# Mutating a nanobody against a Rhizobacter Hpt domain protein

The target was an Hpt domain-containing protein from an unclassified Rhizobacter, possibly just one domain of it. The site was a mostly helical surface mixing hydrophobic and charged side chains.

Target sequence: MNFPKVTFDTRRALADFDGDADSIAKVLLAFLEDLDTGRTALEDAPARGRAAYAAVLHELANSLESIWCFDAGRRVREIERSCHGGEVLDTVLVQHEVTQLLEAAADGAREWLRQRFS

Starting nanobody: DVQLVESGGGLVQPGGSLRLSCAYSGSISNIFSIDWYRQAPGKERELVAGIVIGSPPSADSTNYADSVKGRFTISRDSAKNTVYLQMNSLKPEDTAVYYCNARKIVRADLIDYWGQGTQVTVSS

Modelled complex:
Amino acid sequence: MNFPKVTFDTRRALADFDGDADSIAKVLLAFLEDLDTGRTALEDAPARGRAAYAAVLHELANSLESIWCFDAGRRVREIERSCHGGEVLDTVLVQHEVTQLLEAAADGAREWLRQRFS
Amino acid sequence: DVQLVESGGGLVQPGGSLRLSCAYSGSISNIFSIDWYRQAPGKERELVAGIVIGSPPSADSTNYADSVKGRFTISRDSAKNTVYLQMNSLKPEDTAVYYCNARKIVRADLIDYWGQGTQVTVSS
């Protein structure tokens, strides 16, 4: 299953920081700095039970929204709500989808940052 | 914390080839990019080629200075923690000290680390 590309809300980012690209870059760098921790948490969480899984998804959705990836964050939050609702989750499919969203967001953040350093 | 060691420089005739290596070690988590710069006598240090490190390595993004496009190729062997610069069709104007640079993410900032440099001399 191919996942849609992650879209950054660039206009909202600039508005939030009054055009301060250095502050935007710091937010993106913080996201990238924590990415390995997020991947590990996602990998480990299903084995710890449904509540732990929902908590990890909650934090990942926050992280995606913090870098202006609102559609991706919203999708992860929908999956989190399914955990709370007691729905049967295909963990393999969910892990794949959430990982693809994170990697696409990371690639976009790297590309944004590359433009600033070139 | 990041150590960079360049190797592979030397004297070569015009039209020749060299391969530079940059081995990076130490505290290498969260490296954002590894780039080659060069500095010729009397000139400012300039970017030659760079890699923004992707995840996985197939997502690495490369870029080149216009003066070297088509002649130089940058690549990374993530298992060996080494970045290479393959330099083909060398010209006298490529003569310079070549430096490896790493940019590491530390507390939401980028910190530069530099190697000691390796001399490339293109002369008949």

Numbering runs sequentially along each chain, not by an antibody scheme. All structures and binding outcomes here were computed, and none was measured.

At the start, the nanobody's CDR3 loop lay against target residues K26, L29, A30, L32, E33 and F117. CDR1 touched E33, R110 and L113, while CDR2 reached R39, R110 and R114. Each design was made from the best so far, the incumbent, and compared with it.

## Design 1: P56L

P56, in the nanobody's CDR2, had no lasting contact with the target. With leucine there, predicted binding was stronger, and this design became the incumbent.

L56 rested against target F3. Its neighbour S55 gave up a hydrogen bond to target R39, settled against E103 and bonded to D107 through backbone and side chain. The gain may have come from the hydrophobic contact, the rearranged loop or both.

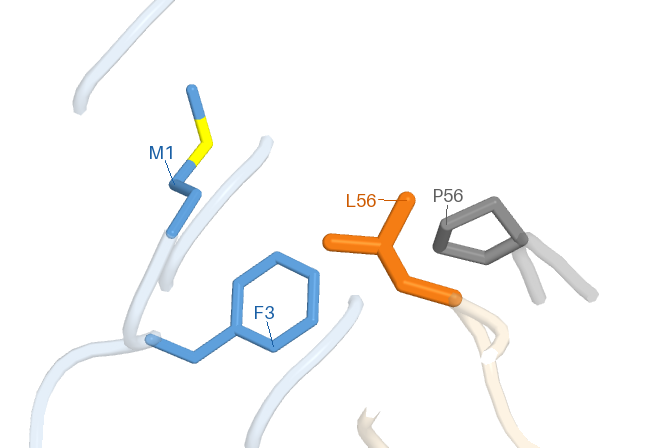
P56L near target M1 and F3, with the old side chain gray, the new one orange and target residues blue. Only one of the repeated predictions is pictured each time, with dashes for its possible hydrogen bonds; the text counts only contacts that most of the models share.

## Design 2: G54S

G54 in CDR2 only grazed target D107 and R110. Computed binding went down with serine.

S54 hydrogen-bonded to target D107, and binder N63 to target R114. However, binder S55 lost its packing against E103 and its side-chain bond to D107, and binder S61 lost a bond to target E111. The new bonds apparently displaced a better arrangement.

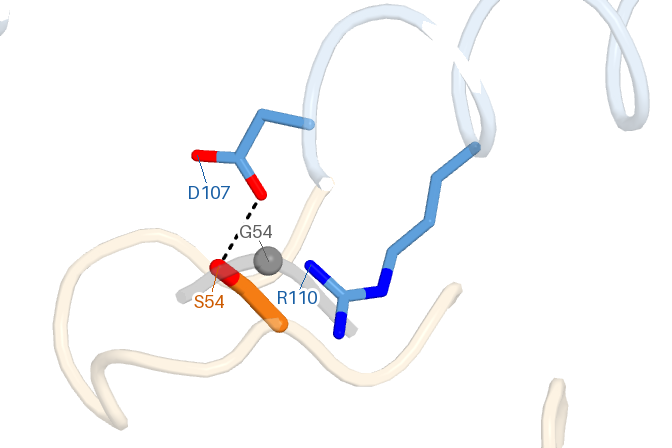
G54S beside target D107 and R110.

## Design 3: S55N

Binder S55 lay against target F3 and E103 and hydrogen-bonded to E103, D107 and R110. Asparagine was predicted to destabilize the complex greatly.

N55 bonded to E103 and R110 but no longer to D107, and binder S61 let go of target E111. The larger amide probably fitted poorly where the hydroxyl had been.

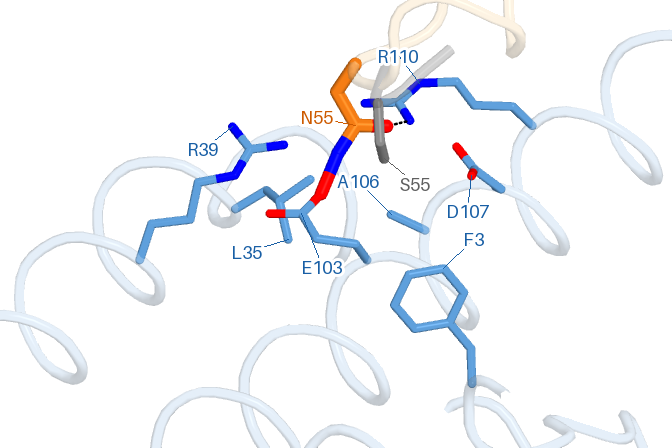
S55N among target F3, R39, E103, D107 and R110.

## Design 4: S55H

Histidine next replaced the same serine amid target E103, D107 and R110. Predicted binding was weaker.

H55 still touched E103 and bonded to D107, but lacked the bonds to E103 and R110. The ring seemed only a partial substitute.

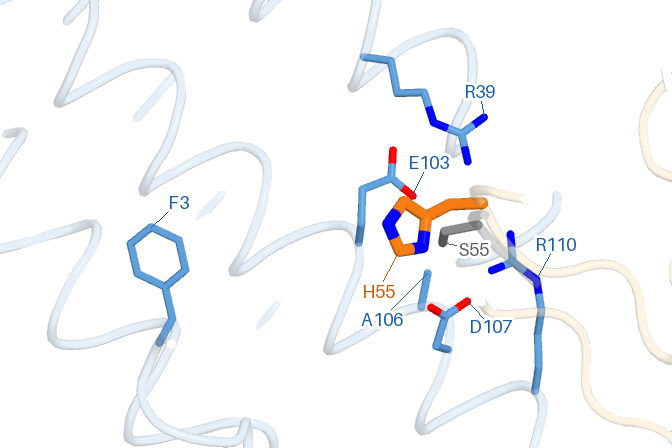
S55H with target F3, E103, D107 and R110.

## Design 5: S55A

Alanine removed the hydroxyl that S55 presented to target E103, D107 and R110. Computed binding went down sharply.

A55 merely brushed target R39, E103 and R110, suggesting that small size was not enough without hydrogen bonding.

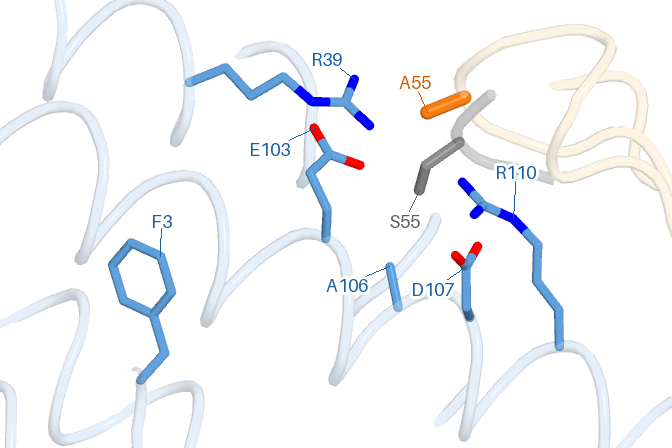
S55A near target R39, E103, D107 and R110.

## Design 6: R107E

Binder R107, in CDR3, hydrogen-bonded to target E33 through its backbone. Reversing its charge with glutamate left predicted binding about the same, and the incumbent stayed.

E107 kept that bond, which likely explains why the side chain mattered little.

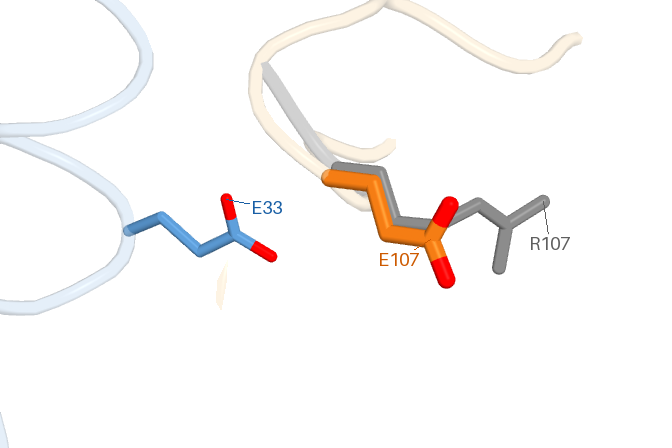
R107E beside target E33.

## Design 7: R103L

Binder R103, also in CDR3, made glancing contact with target F117. With leucine, computed binding was essentially unchanged, and the mutation was not kept.

L103 had no consistent target contact, so the arginine's light touch had probably contributed little.

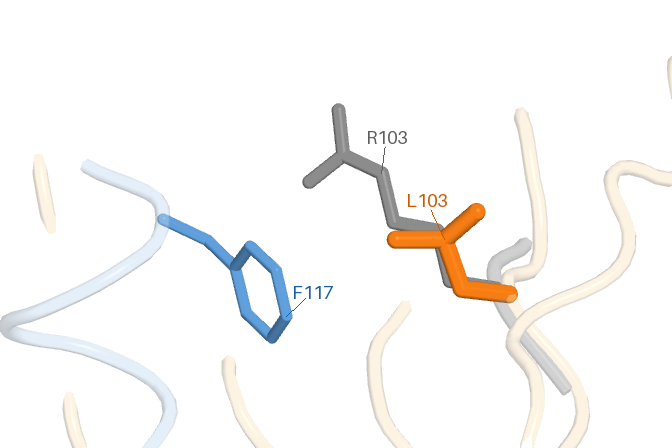
R103L near target F117.

## Design 8: S55D and L110Y

Aspartate replaced S55, which bonded to target E103, D107 and R110, while tyrosine replaced binder L110, which rested on target L29 and F117. Together they were predicted to diminish binding severely.

The nanobody could not be placed reliably, leaving no contacts to interpret. An acid beside target acids and a bulkier ring were both plausible liabilities, but neither was isolated.

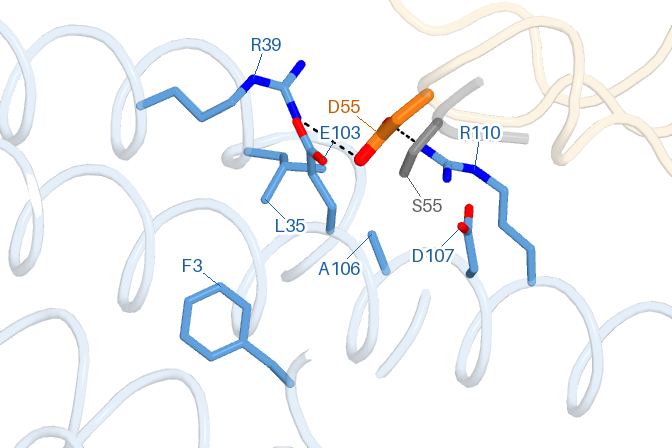
S55D with target F3, R39, E103, D107 and R110.

## Design 9: F32G and L56Y

Glycine replaced CDR1's F32, which packed against target R110 and L113, and tyrosine replaced L56, which touched target F3. Predicted binding was far weaker.

The binding geometry was again uncertain. Deleting the F32 ring could have removed useful packing, though the tyrosine may also have been responsible.

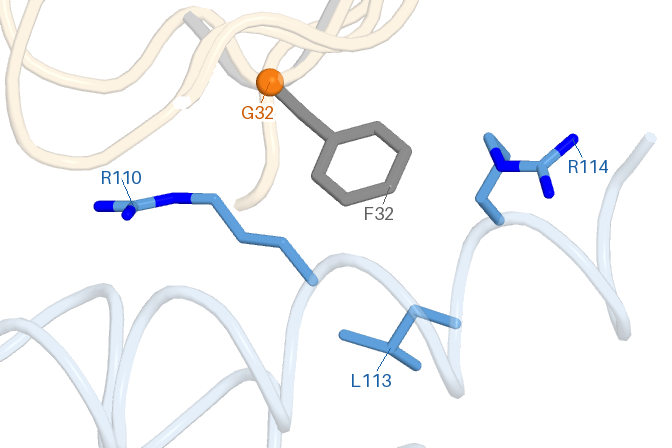
F32G laid onto the earlier design's pose, near target R110, L113 and R114.

## Design 10: G54R and S55A

Arginine replaced G54, which skimmed target D107 and R110, and alanine replaced S55, which bonded to those residues and E103. Computed binding went down.

R54 formed a salt bridge with target D107 and binder F32 gained contact with R114, but A55 only brushed R39 and binder S61 lost its bond to E111. The drop was smaller than with S55A alone, so the salt bridge may have partly compensated.

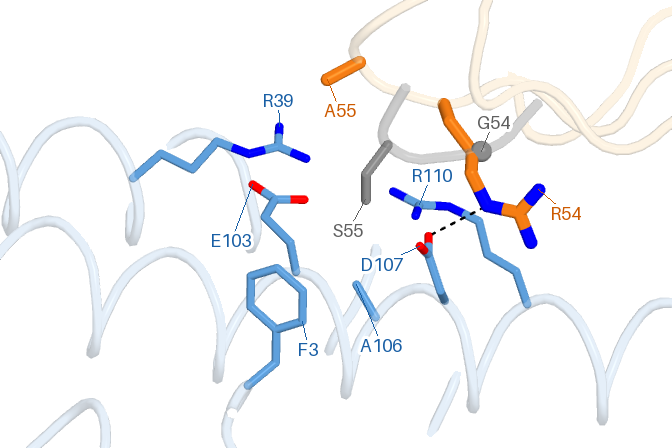
G54R and S55A among target R39, E103, D107 and R110.

## Design 11: S55R

This mutation put arginine in place of the serine bonded to target E103, D107 and R110. It was predicted to destabilize the complex substantially.

R55 made a salt bridge with E103 but also pressed against target R39. Repulsion between like charges, plus the loss of serine's bonds, probably outweighed the new pairing.

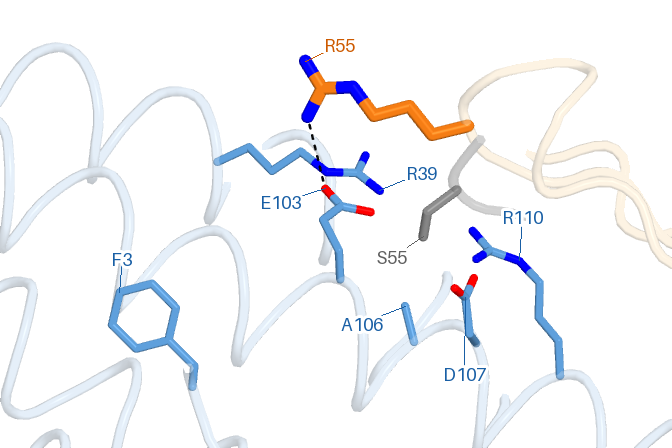
S55R near target R39, E103, D107 and R110.

## Design 12: I53P

In CDR2, the backbone of I53 hydrogen-bonded to target R110. Proline was predicted to boost binding, and it joined P56L in the incumbent.

P53 hardly touched R110, and binder S55 lost its bonds to E103 and R110 while holding on to D107. These contacts did not explain the gain. Proline restricts the backbone, so it may have favoured a suitable loop shape.

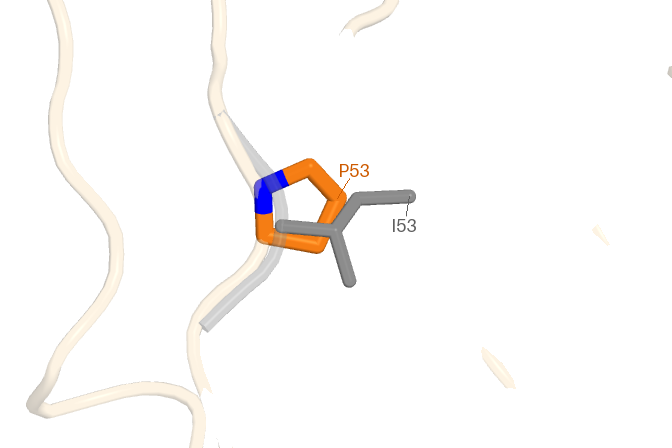
I53P, with no target residue close enough to be drawn.

## Design 13: S55N

In the new incumbent, S55 lay against target F3 and E103 and bonded to D107 through backbone and side chain. With asparagine, predicted binding was weaker.

N55 retained the E103 contact and the backbone bond but lacked the side-chain bond to D107, which serine's short hydroxyl seemed better placed to make.

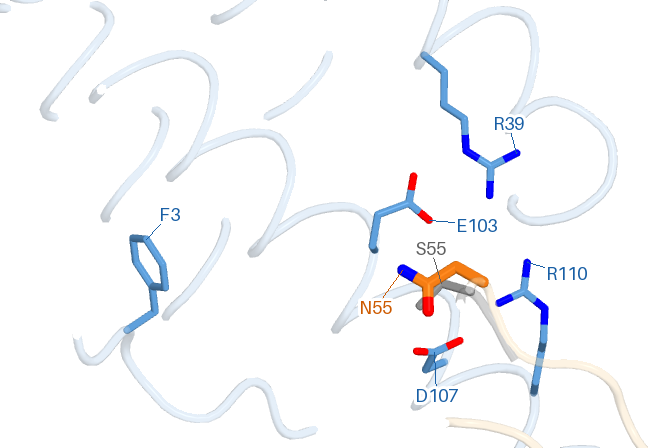
S55N beside target F3, R39, E103, D107 and R110.

## Design 14: F32L

The ring of binder F32 rested against target R110 and L113. Swapping it for leucine was predicted to diminish binding.

L32 reached only L113. A flat aromatic ring can lie along an arginine side chain, and leucine presumably could not cover that surface.

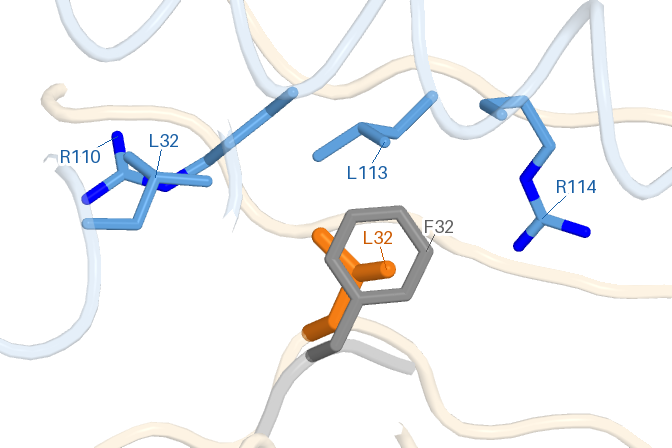
Binder mutation F32L near target L32, R110, L113 and R114.

## Design 15: I105S

I105 in CDR3 nestled against target L29, L32 and E33. With serine, computed binding went down steeply.

S105 still touched L29 and E33 and added a hydrogen bond to E33, but lost L32. Binder A108 also shifted its packing from target A30 towards K26. A polar bond apparently could not replace hydrophobic burial against the leucines.

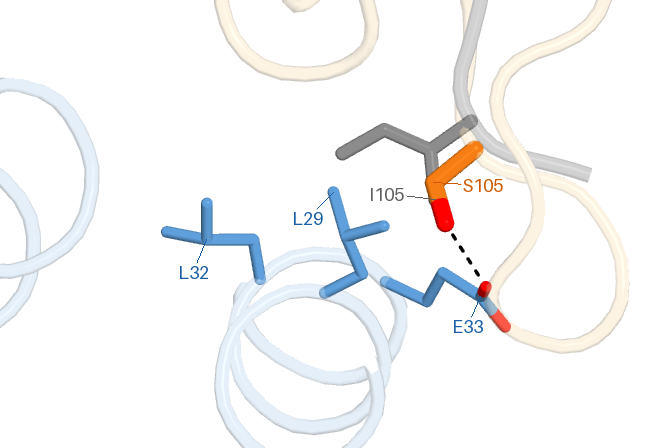
I105S against target L29, L32 and E33.

## Design 16: R107N and D109E

Asparagine replaced binder R107, whose backbone bonded to target E33, and glutamate replaced binder D109, which formed a salt bridge with target K26. The pair was predicted to stabilize the complex and was carried forward.

N107 and E109 kept the same interactions, so the contacts offered no clear explanation. The longer glutamate might have met K26 more comfortably, but neither mutation was tested alone.

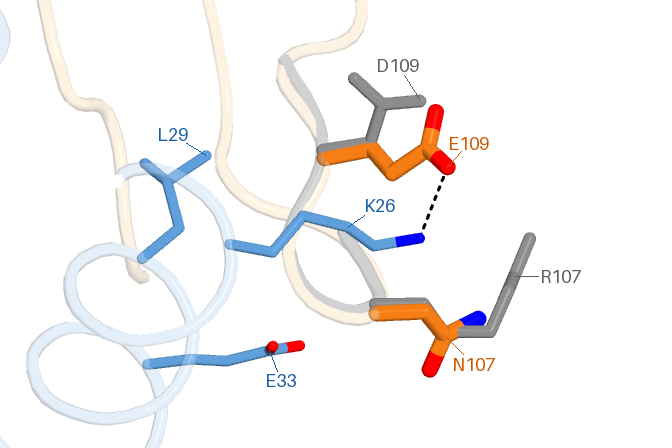
R107N and D109E near target K26, L29 and E33.

## The resulting nanobody

The best design overall was design 16, carrying I53P, P56L, R107N and D109E. Its predicted binding was far stronger than the starting nanobody's, and its interface was modelled with confidence.

Final sequence: DVQLVESGGGLVQPGGSLRLSCAYSGSISNIFSIDWYRQAPGKERELVAGIVPGSLPSADSTNYADSVKGRFTISRDSAKNTVYLQMNSLKPEDTAVYYCNARKIVNAELIDYWGQGTQVTVSS

In this model, framework residue S61 bonded to target E111 and R114, and binder R103 to the backbone of target F117. L56 was no longer among the steady contacts, hinting that its benefit lay partly in loop shape.

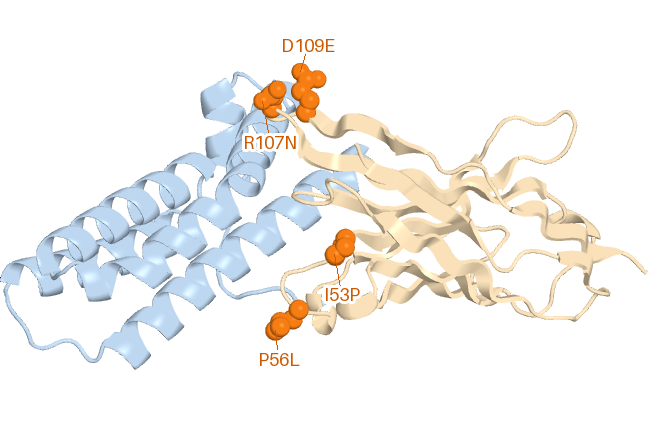
The whole final complex, with the target pale blue, the binder pale orange and side chains that differ from the start as orange spheres.

## What this target wants from a binder

The predictions favoured hydrophobic isoleucine at binder position 105 against target L29 and L32, an aromatic ring at 32 against target R110 and L113, and serine at 55 hydrogen-bonding to target D107. Around that serine, they preferred proline at 53, glycine at 54 and leucine at 56.

In CDR3, the best model also held target E33 through the backbones of 107 and 108, paired an acid at 109 with target K26, and laid L110 over target L29 and F117. Positions 103 and 107 tolerated the substitutions tried.

The predictions argued against enlarging S55 or removing its hydroxyl, bringing positive charge close to target R39, and shrinking F32 or I105. A new hydrogen bond or salt bridge did not improve computed binding when it came at the expense of these residues' contacts.